The target is a serine protease inhibitor from Streptomyces.

Target sequence: MTTLEETMDEKSEWPELTGTSAEEAREHIRAEFPEIAVHVVPEGSMVTMDFNERRVRLFVKDGRVARPPRRG

Starting nanobody, numbered sequentially along the chain: EVQLVESGGGLVQAGGSLRLSCAASGSIVSDSITGWYRQAPGKQRVVVASILPSGSIKYSNSVKGRFTISRDNAKNTVYLQMNSLKPEDTAVYYCWLIDEFGELYWGQGTQVTVSS

Predicted complex (target, then binder):
């Protein structure tokens, strides 16, 4: 067992994607974690308070990611 | 129907090299996000390398500098060149593909075993 594989499963935020297009951000996240569900949500929308480690919501304004994407 | 067929696995001594191939049908590799993940017994699968339609490439830190992902669009095939292999690289390697509609596919896998 290697700790590196467990470390890769722990990535939960993508601050580098803030300001990118929604499509670019979706592709980036899926290239790193193919099984993550990526949901595009208008910035300011109300969302559920649940946590889902296999979901990333992209909060988008004017076609661009407005906040650092994160699992949840 | 998208089908992915991996080949090229085997037994190799530490420090050795292997080249994995993934022949795809039913989807176009150059229009897809493609990559490789591996799964050791009892472990979660982890992505080791991926290539975007644009040609941008990503590697996990554990394989960066040792593995090279590439594709041959004319043959609709994705490759993983694995150099400087270590026992911790032992796993079943699967190629995977996400088509232009966001659907994920993967193959049956090919075993790579690296002996010390």
């Amino acid at each position: 067992m290697t700790t590196l594989e467990e470390t890769m499963d722990e990535k939960s935020e993508w601050p580098e994607l803030t300001g990118t297009s929604a499509e670019e951000a979706r592709e980036h996240i899926r290239a790193e974690f193919p099984e993550i569900a990526v949901h595009v949500v208008p910035e300011g929308s109300m969302v559920t308070m649940d946590f889902n480690e296999r979901r990333v919501r992209l909060f988008v304004k004017d076609g661009r990611v407005a906040r650092p994407p994160r699992r949840g | 129907e998208v089908q992915l067929v991996e080949s090229g696995g085997g037994l190799v001594q530490a420090g050795g090299s292997l080249r994995l191939s993934c022949a795809a049908s039913g989807s176009i590799v150059s229009d897809s996000i493609t990559g490789w993940y591996r799964q050791a017994p009892g472990k979660q699968r982890v992505v080791v390398a991926s290539i975007l339609p644009s040609g941008s490439i990503k590697y996990s830190n554990s394989v960066k500098g040792r593995f090279t992902i590439s594709r041959d669009n004319a043959k609709n095939t994705v490759y993983l060149q694995m150099n400087s292999l270590k026992p911790e690289d032992t796993a079943v390697y699967y190629c995977w593909l996400i088509d232009e509609f966001g659907e994920l596919y993967w193959g049956q896998g090919t075993q790579v075993t690296v002996s010390s």

Nothing here is measured; every structure and binding outcome is a prediction.

## Mutant 1

Which binds more strongly, the starting design or its L52V, L104P mutant?

Result: The starting design, by prediction. Its Leu52 in CDR2 rests on target Ala31, and its Leu104 in CDR3 on target Pro34 and Glu35. The mutant has no reliable pose. Valine shortens one side chain and proline constrains the backbone, so either could be responsible.

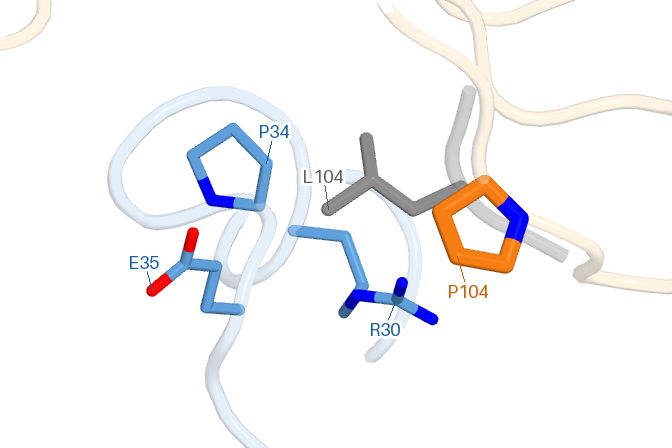
L104P overlaid on the earlier pose, with the old side chain gray, the new one orange, and target Arg30, Pro34 and Glu35 blue. Each close-up shows one of several predicted models, with close polar atoms joined by dashes; the description keeps to bonds found in a majority of the models.

## Mutant 2

True or false: I33D with W96Y would cost some binding.

Result: True, binding is predicted to fall. Binder Ile33 in CDR1 touches target Glu27 and Ala31, while Trp96 in CDR3 covers target Ala31 and Pro34. No clear pose emerges afterward. Aspartate may repel Glu27, and tyrosine offers a smaller ring.

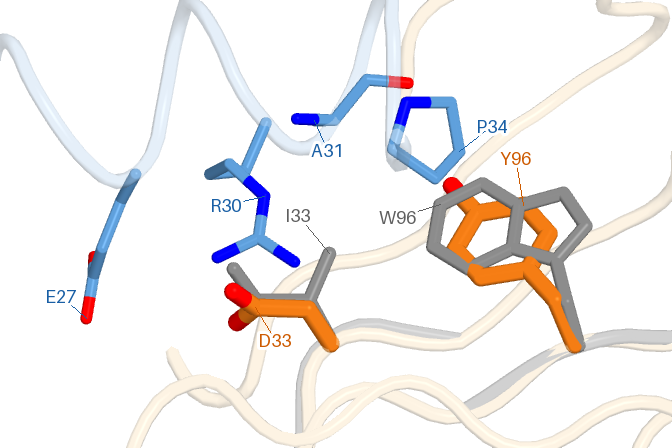
I33D and W96Y overlaid near target Glu27, Ala31 and Pro34.

## Mutant 3

What is the expected binding outcome of S50P with L104I?

Result: Probably diminished binding. Binder Ser50 in CDR2 lies against target Ala31 and hydrogen-bonds to its backbone, a bond proline cannot donate. Isoleucine also reshapes the side chain facing target Pro34. The mutant's placement is uncertain, and the two effects cannot be separated.

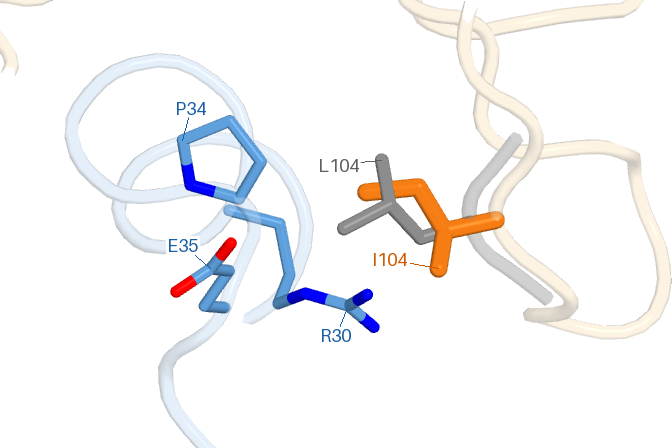
L104I overlaid near target Arg30, Pro34 and Glu35.

## Mutant 4

Good or bad for binding: I98Q?

Result: Bad, in the prediction. Binder Ile98 in CDR3 nestles against target Arg30 and Pro34, and the glutamine version cannot be placed with confidence. A polar amide probably suits proline's ring and arginine's hydrocarbon stem less well.

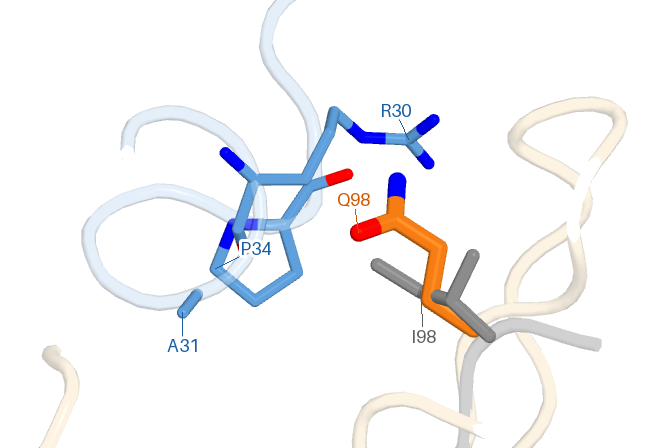
I98Q overlaid near target Arg30, Ala31 and Pro34.

## Mutant 5

How does I98L rank against the starting design?

Result: The starting design is predicted to bind more strongly. Leucine matches isoleucine in size and is similarly hydrophobic, yet yields no dependable pose. The fit against target Arg30 and Pro34 may require isoleucine's branch close to the backbone.

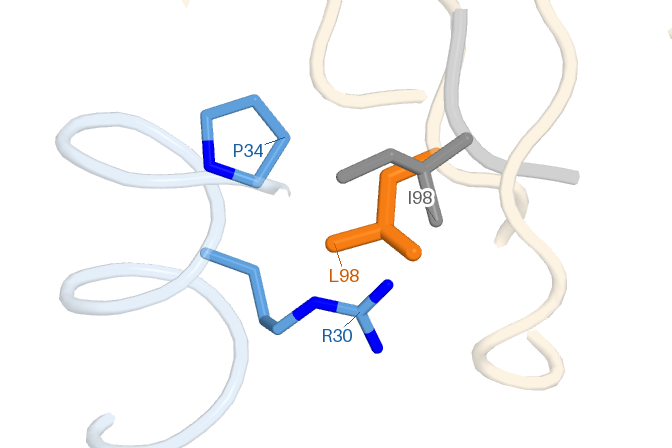
I98L with target Arg30 and Pro34.

## Mutant 6

True or false: P53H with W96L would weaken binding.

Result: True, modelled binding drops. Binder Pro53 in CDR2 only grazes target Glu27, whereas Trp96 lies across target Ala31 and Pro34. The mutant's orientation is unresolved. Losing the broad indole ring is a plausible cause, though replacing proline may also loosen CDR2.

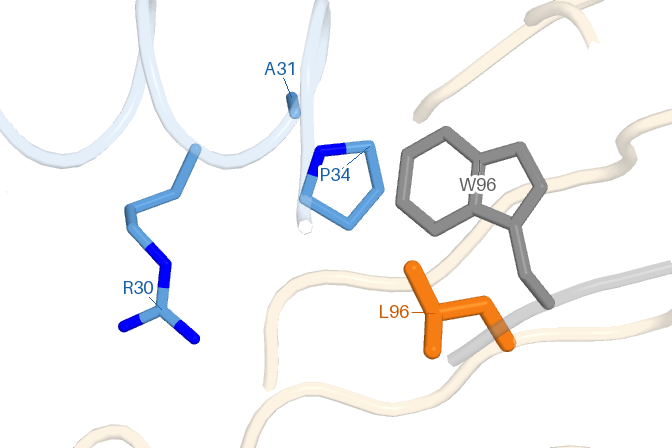
W96L with target Arg30, Ala31 and Pro34.

## Mutant 7

What should we expect from I33R with P53F?

Result: Probably weaker binding. Both binder positions border target Glu27, so arginine might seem an attractive partner, but no convincing complex forms. Two bulkier side chains may crowd the helix where Ile33 meets target Ala31.

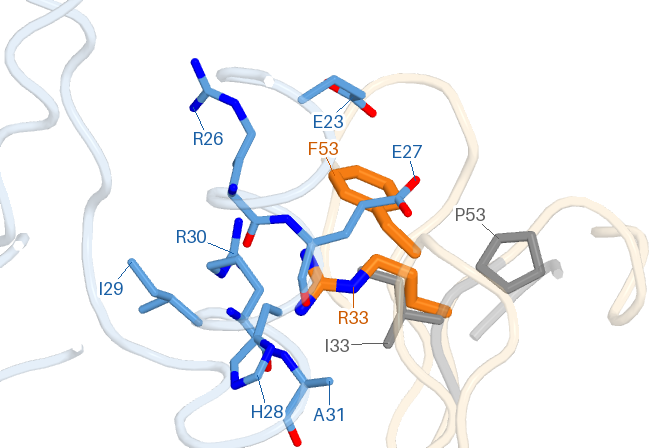
I33R and P53F overlaid near target Glu27, His28, Arg30 and Ala31.

## Mutant 8

Is I33H with L104Y good or bad for binding?

Result: Predicted to be bad. Polar-edged rings replace the binder's aliphatic side chains facing target Glu27 and Ala31 at one position, and Pro34 and Glu35 at the other. Either ring may fit poorly; without a trustworthy pose, we cannot tell which.

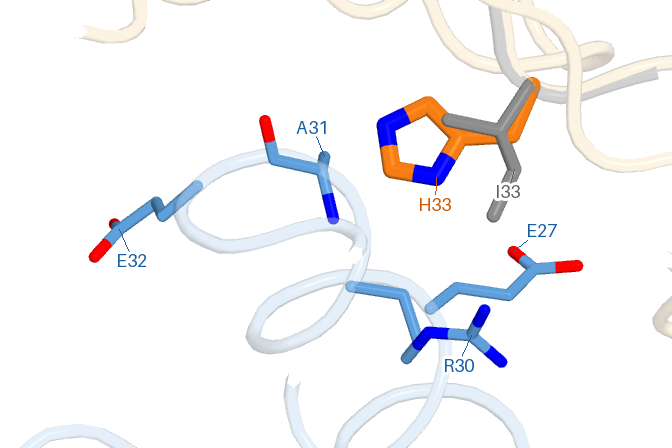
I33H overlaid near target Glu27, Arg30, Ala31 and Glu32.

## Mutant 9

Rank S50G against the starting design: which binds more strongly?

Result: The starting design appears stronger in the calculation. Glycine removes the side chain that touches target Ala31, including the hydroxyl available to bond with its backbone, and the pose becomes uncertain. This lone substitution suggests that binder Ser50 matters despite its size.

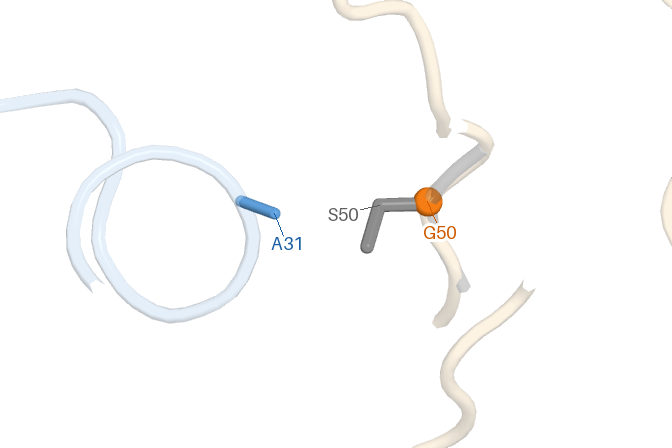
S50G overlaid near target Ala31.

## Mutant 10

True or false: I33S with L104F would sacrifice some binding.

Result: True, a loss is predicted. Serine offers less nonpolar surface to target Glu27 and Ala31, while phenylalanine brings a rigid ring to the site beside target Pro34 and Glu35. Either might explain why no firm pose appears.

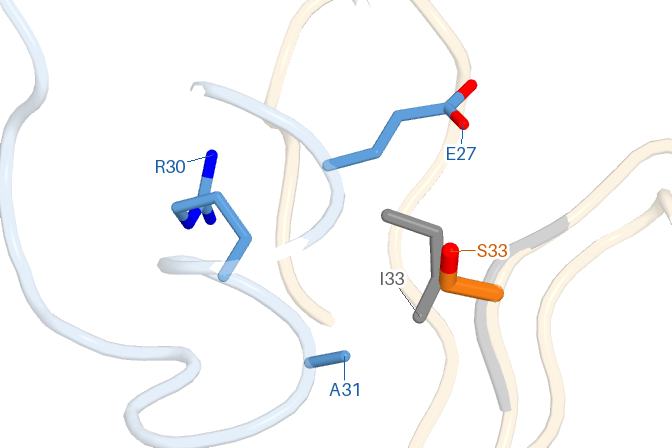
I33S overlaid near target Glu27, Arg30 and Ala31.

## Mutant 11

What is the expected binding outcome of G102H?

Result: Probably improved binding. Binder Gly102 in CDR3 makes a backbone hydrogen bond to target Arg30. Histidine keeps that bond and lays its ring against target Arg26, apparently using space that glycine leaves empty. This mutant becomes the current lead.

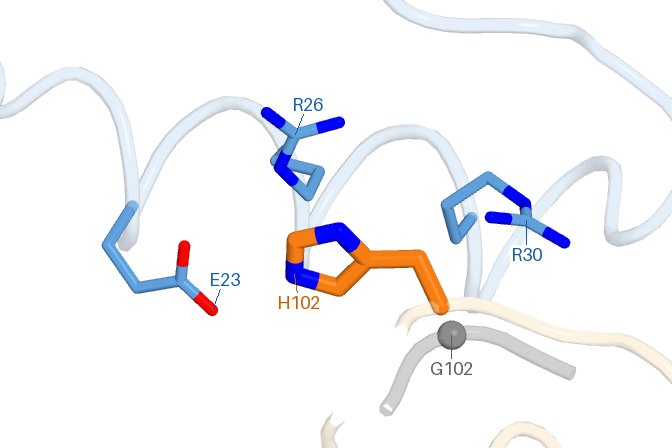
G102H with target Glu23, Arg26 and Arg30.

## Mutant 12

Good or bad for binding: adding L52A and L104Q?

Result: Bad, as modelled, and the binder adopts a different pose. The two leucines lie on target Ala31 and on Pro34 and Glu35; in the mutant, binder Ala52 merely brushes target Met49 and Asp50, while Gln104 hydrogen-bonds to target Arg70. That bond apparently cannot make up for the original hydrophobic packing.

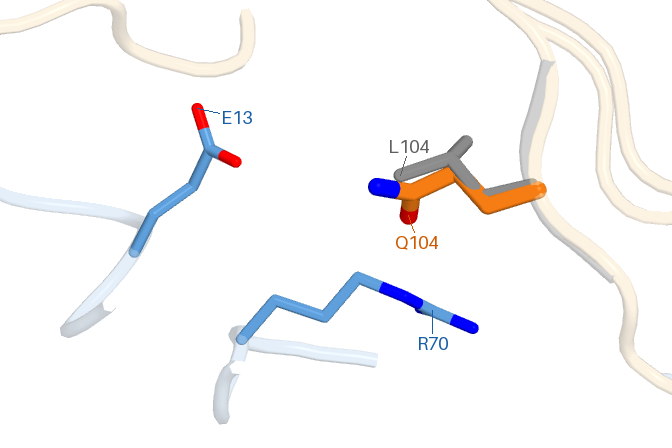
L104Q near target Glu13 and Arg70, with the old binder overlaid on the new pose.

## Mutant 13

Which binds more strongly, the current lead or its S56I, I57T mutant?

Result: The mutant is predicted to be stronger. Neither CDR2 position has a steady target contact beforehand. Now binder Ile56 leans on target His28, and Leu52 gains contact with target Glu27 and His28, while Thr57 remains uninvolved. Wider nonpolar coverage of the helix is a likely explanation, although neither substitution is tested alone. Both join the current lead.

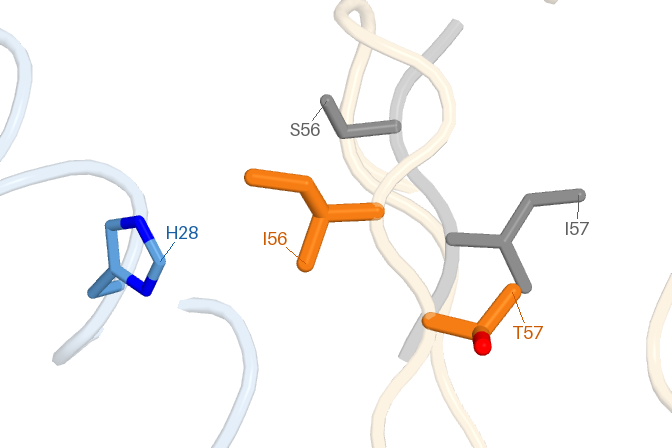
S56I and I57T with target His28.

## Mutant 14

True or false: I28T would cost some binding.

Result: False; predicted binding is about the same. Neither isoleucine nor threonine at this CDR1 position steadily touches the target. A contact between framework Tyr37 of the binder and target Pro34 disappears, with no evident penalty. The current lead keeps Ile28.

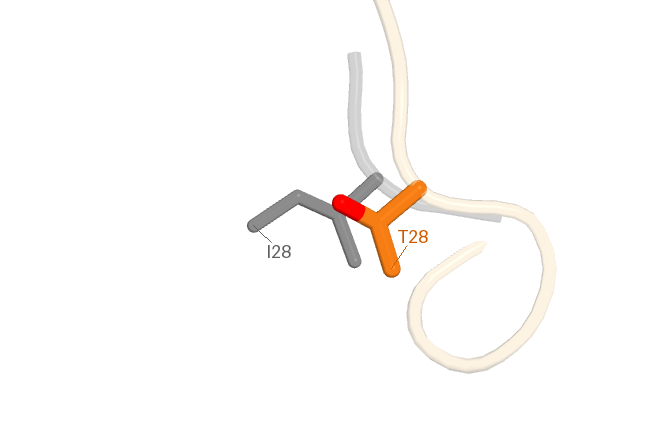
I28T, with no target residue close enough to draw.

## Mutant 15

What is the likely effect of W96Y with I98W?

Result: Greatly diminished binding is predicted. Binder Trp96 and Ile98 flank target Pro34, also touching Ala31 and Arg30 respectively. Shrinking one while enlarging the other leaves no credible pose, suggesting that bulk cannot simply be traded between them.

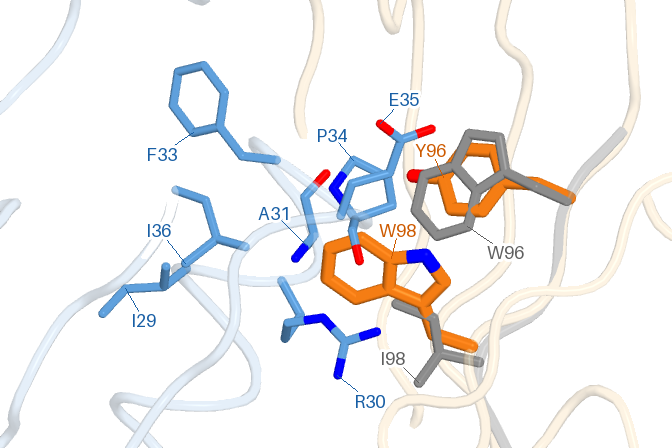
W96Y and I98W overlaid near target Arg30, Ala31, Pro34 and Glu35.

## Mutant 16

Good or bad for binding: D31K with I33V?

Result: Good, according to the prediction. In CDR1, binder Val33 preserves isoleucine's contacts with target Glu27 and Ala31, and position 31 has no steady contact before or after. Elsewhere, binder His102 gains hydrogen bonds to target Glu23 and Arg26. Valine may let the binder settle differently, or lysine may suit the acidic helix from a distance; the contacts do not decide. Both substitutions enter the current lead.

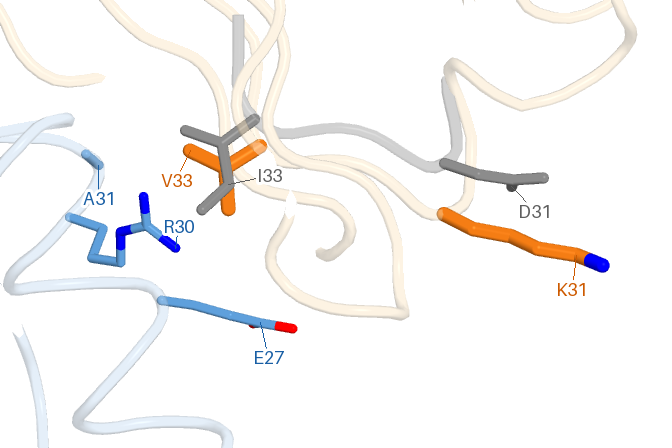
D31K and I33V with target Glu27, Arg30 and Ala31.

## Mutant 17

Rank K58G against the current lead: which binds more strongly?

Result: The current lead, by a wide predicted margin. Its Lys58 in CDR2 hydrogen-bonds to target His28, forms a salt bridge with Glu32, and lies along both residues and Ala31. Glycine can supply none of these side-chain interactions, which probably explains the lack of a well-defined pose.

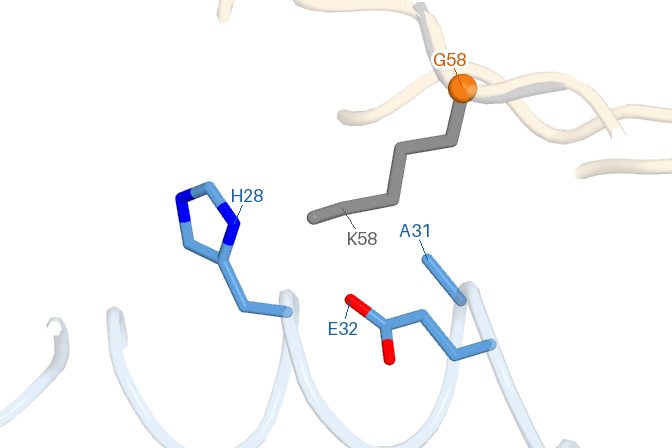
K58G overlaid near target His28, Ala31 and Glu32.

## Mutant 18

True or false: V33H with L52Y would reduce binding.

Result: True, and the predicted loss is large. Binder Val33 and Leu52 both meet target Glu27 and Ala31, with Leu52 also reaching His28. The mutant cannot be positioned reliably, perhaps because rings are too bulky for this close fit.

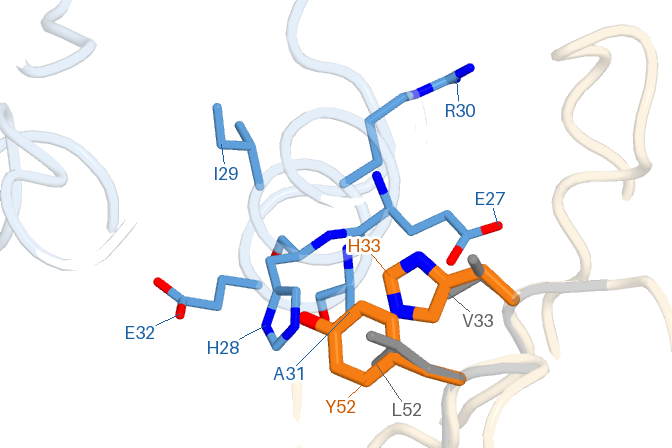
V33H and L52Y overlaid near target Glu27, His28 and Ala31.

## Mutant 19

What is the expected binding outcome of I98M?

Result: Probably much weaker binding. Methionine is hydrophobic but flexible and unbranched, and no secure pose replaces isoleucine's packing on target Arg30 and Pro34. Together with glutamine and leucine, it suggests that shape matters at binder position 98.

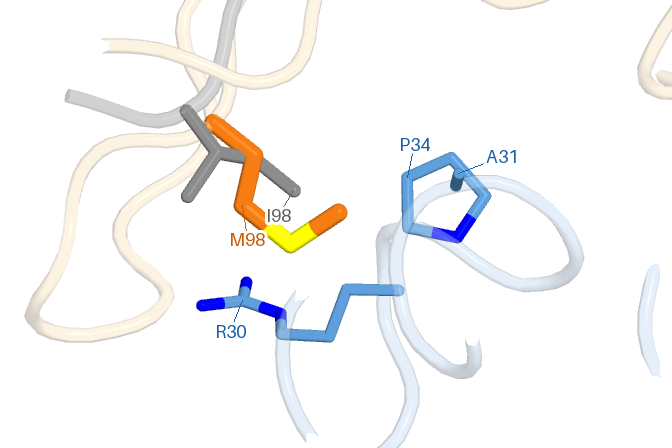
I98M overlaid near target Arg30, Ala31 and Pro34.

## What the target wants

The best design is mutant 16, carrying D31K, I33V, S56I, I57T and G102H. It is predicted to bind far better than the starting design, with moderate confidence in its interface.

Final sequence: EVQLVESGGGLVQAGGSLRLSCAASGSIVSKSVTGWYRQAPGKQRVVVASILPSGITKYSNSVKGRFTISRDNAKNTVYLQMNSLKPEDTAVYYCWLIDEFHELYWGQGTQVTVSS

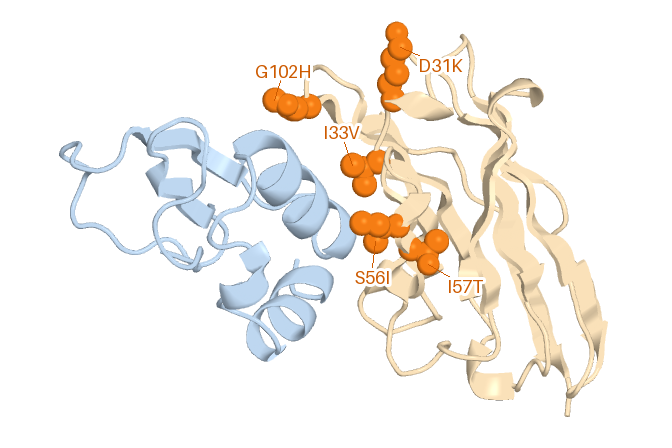
The final complex, with the target pale blue, the binder pale orange, and side chains that differ from the start as orange spheres.

The predictions favor close nonpolar packing around the target's helical Ala31 and the loop residue Pro34. The binder supplies compact Val33, aliphatic Leu52 and Leu104, broad Trp96 and branched Ile98, supported by framework Val47 and by Pro53 on target Glu27. Hydrophobic Ile56 extends coverage to target His28.

They also favor well-placed polar partners: binder Ser50 for the target's Ala31 backbone, Lys58 for His28 and Glu32, and His102 for Glu23, Arg26 and Arg30. Framework Arg45, never varied, pairs with target Glu35.

The clearest things to avoid are stripping the side chain from binder Ser50 or Lys58 and replacing Ile98, even conservatively. Polar or bulky residues at position 33 and changes to Leu52, Trp96 or Leu104 are also disfavored, though that evidence comes only from paired substitutions.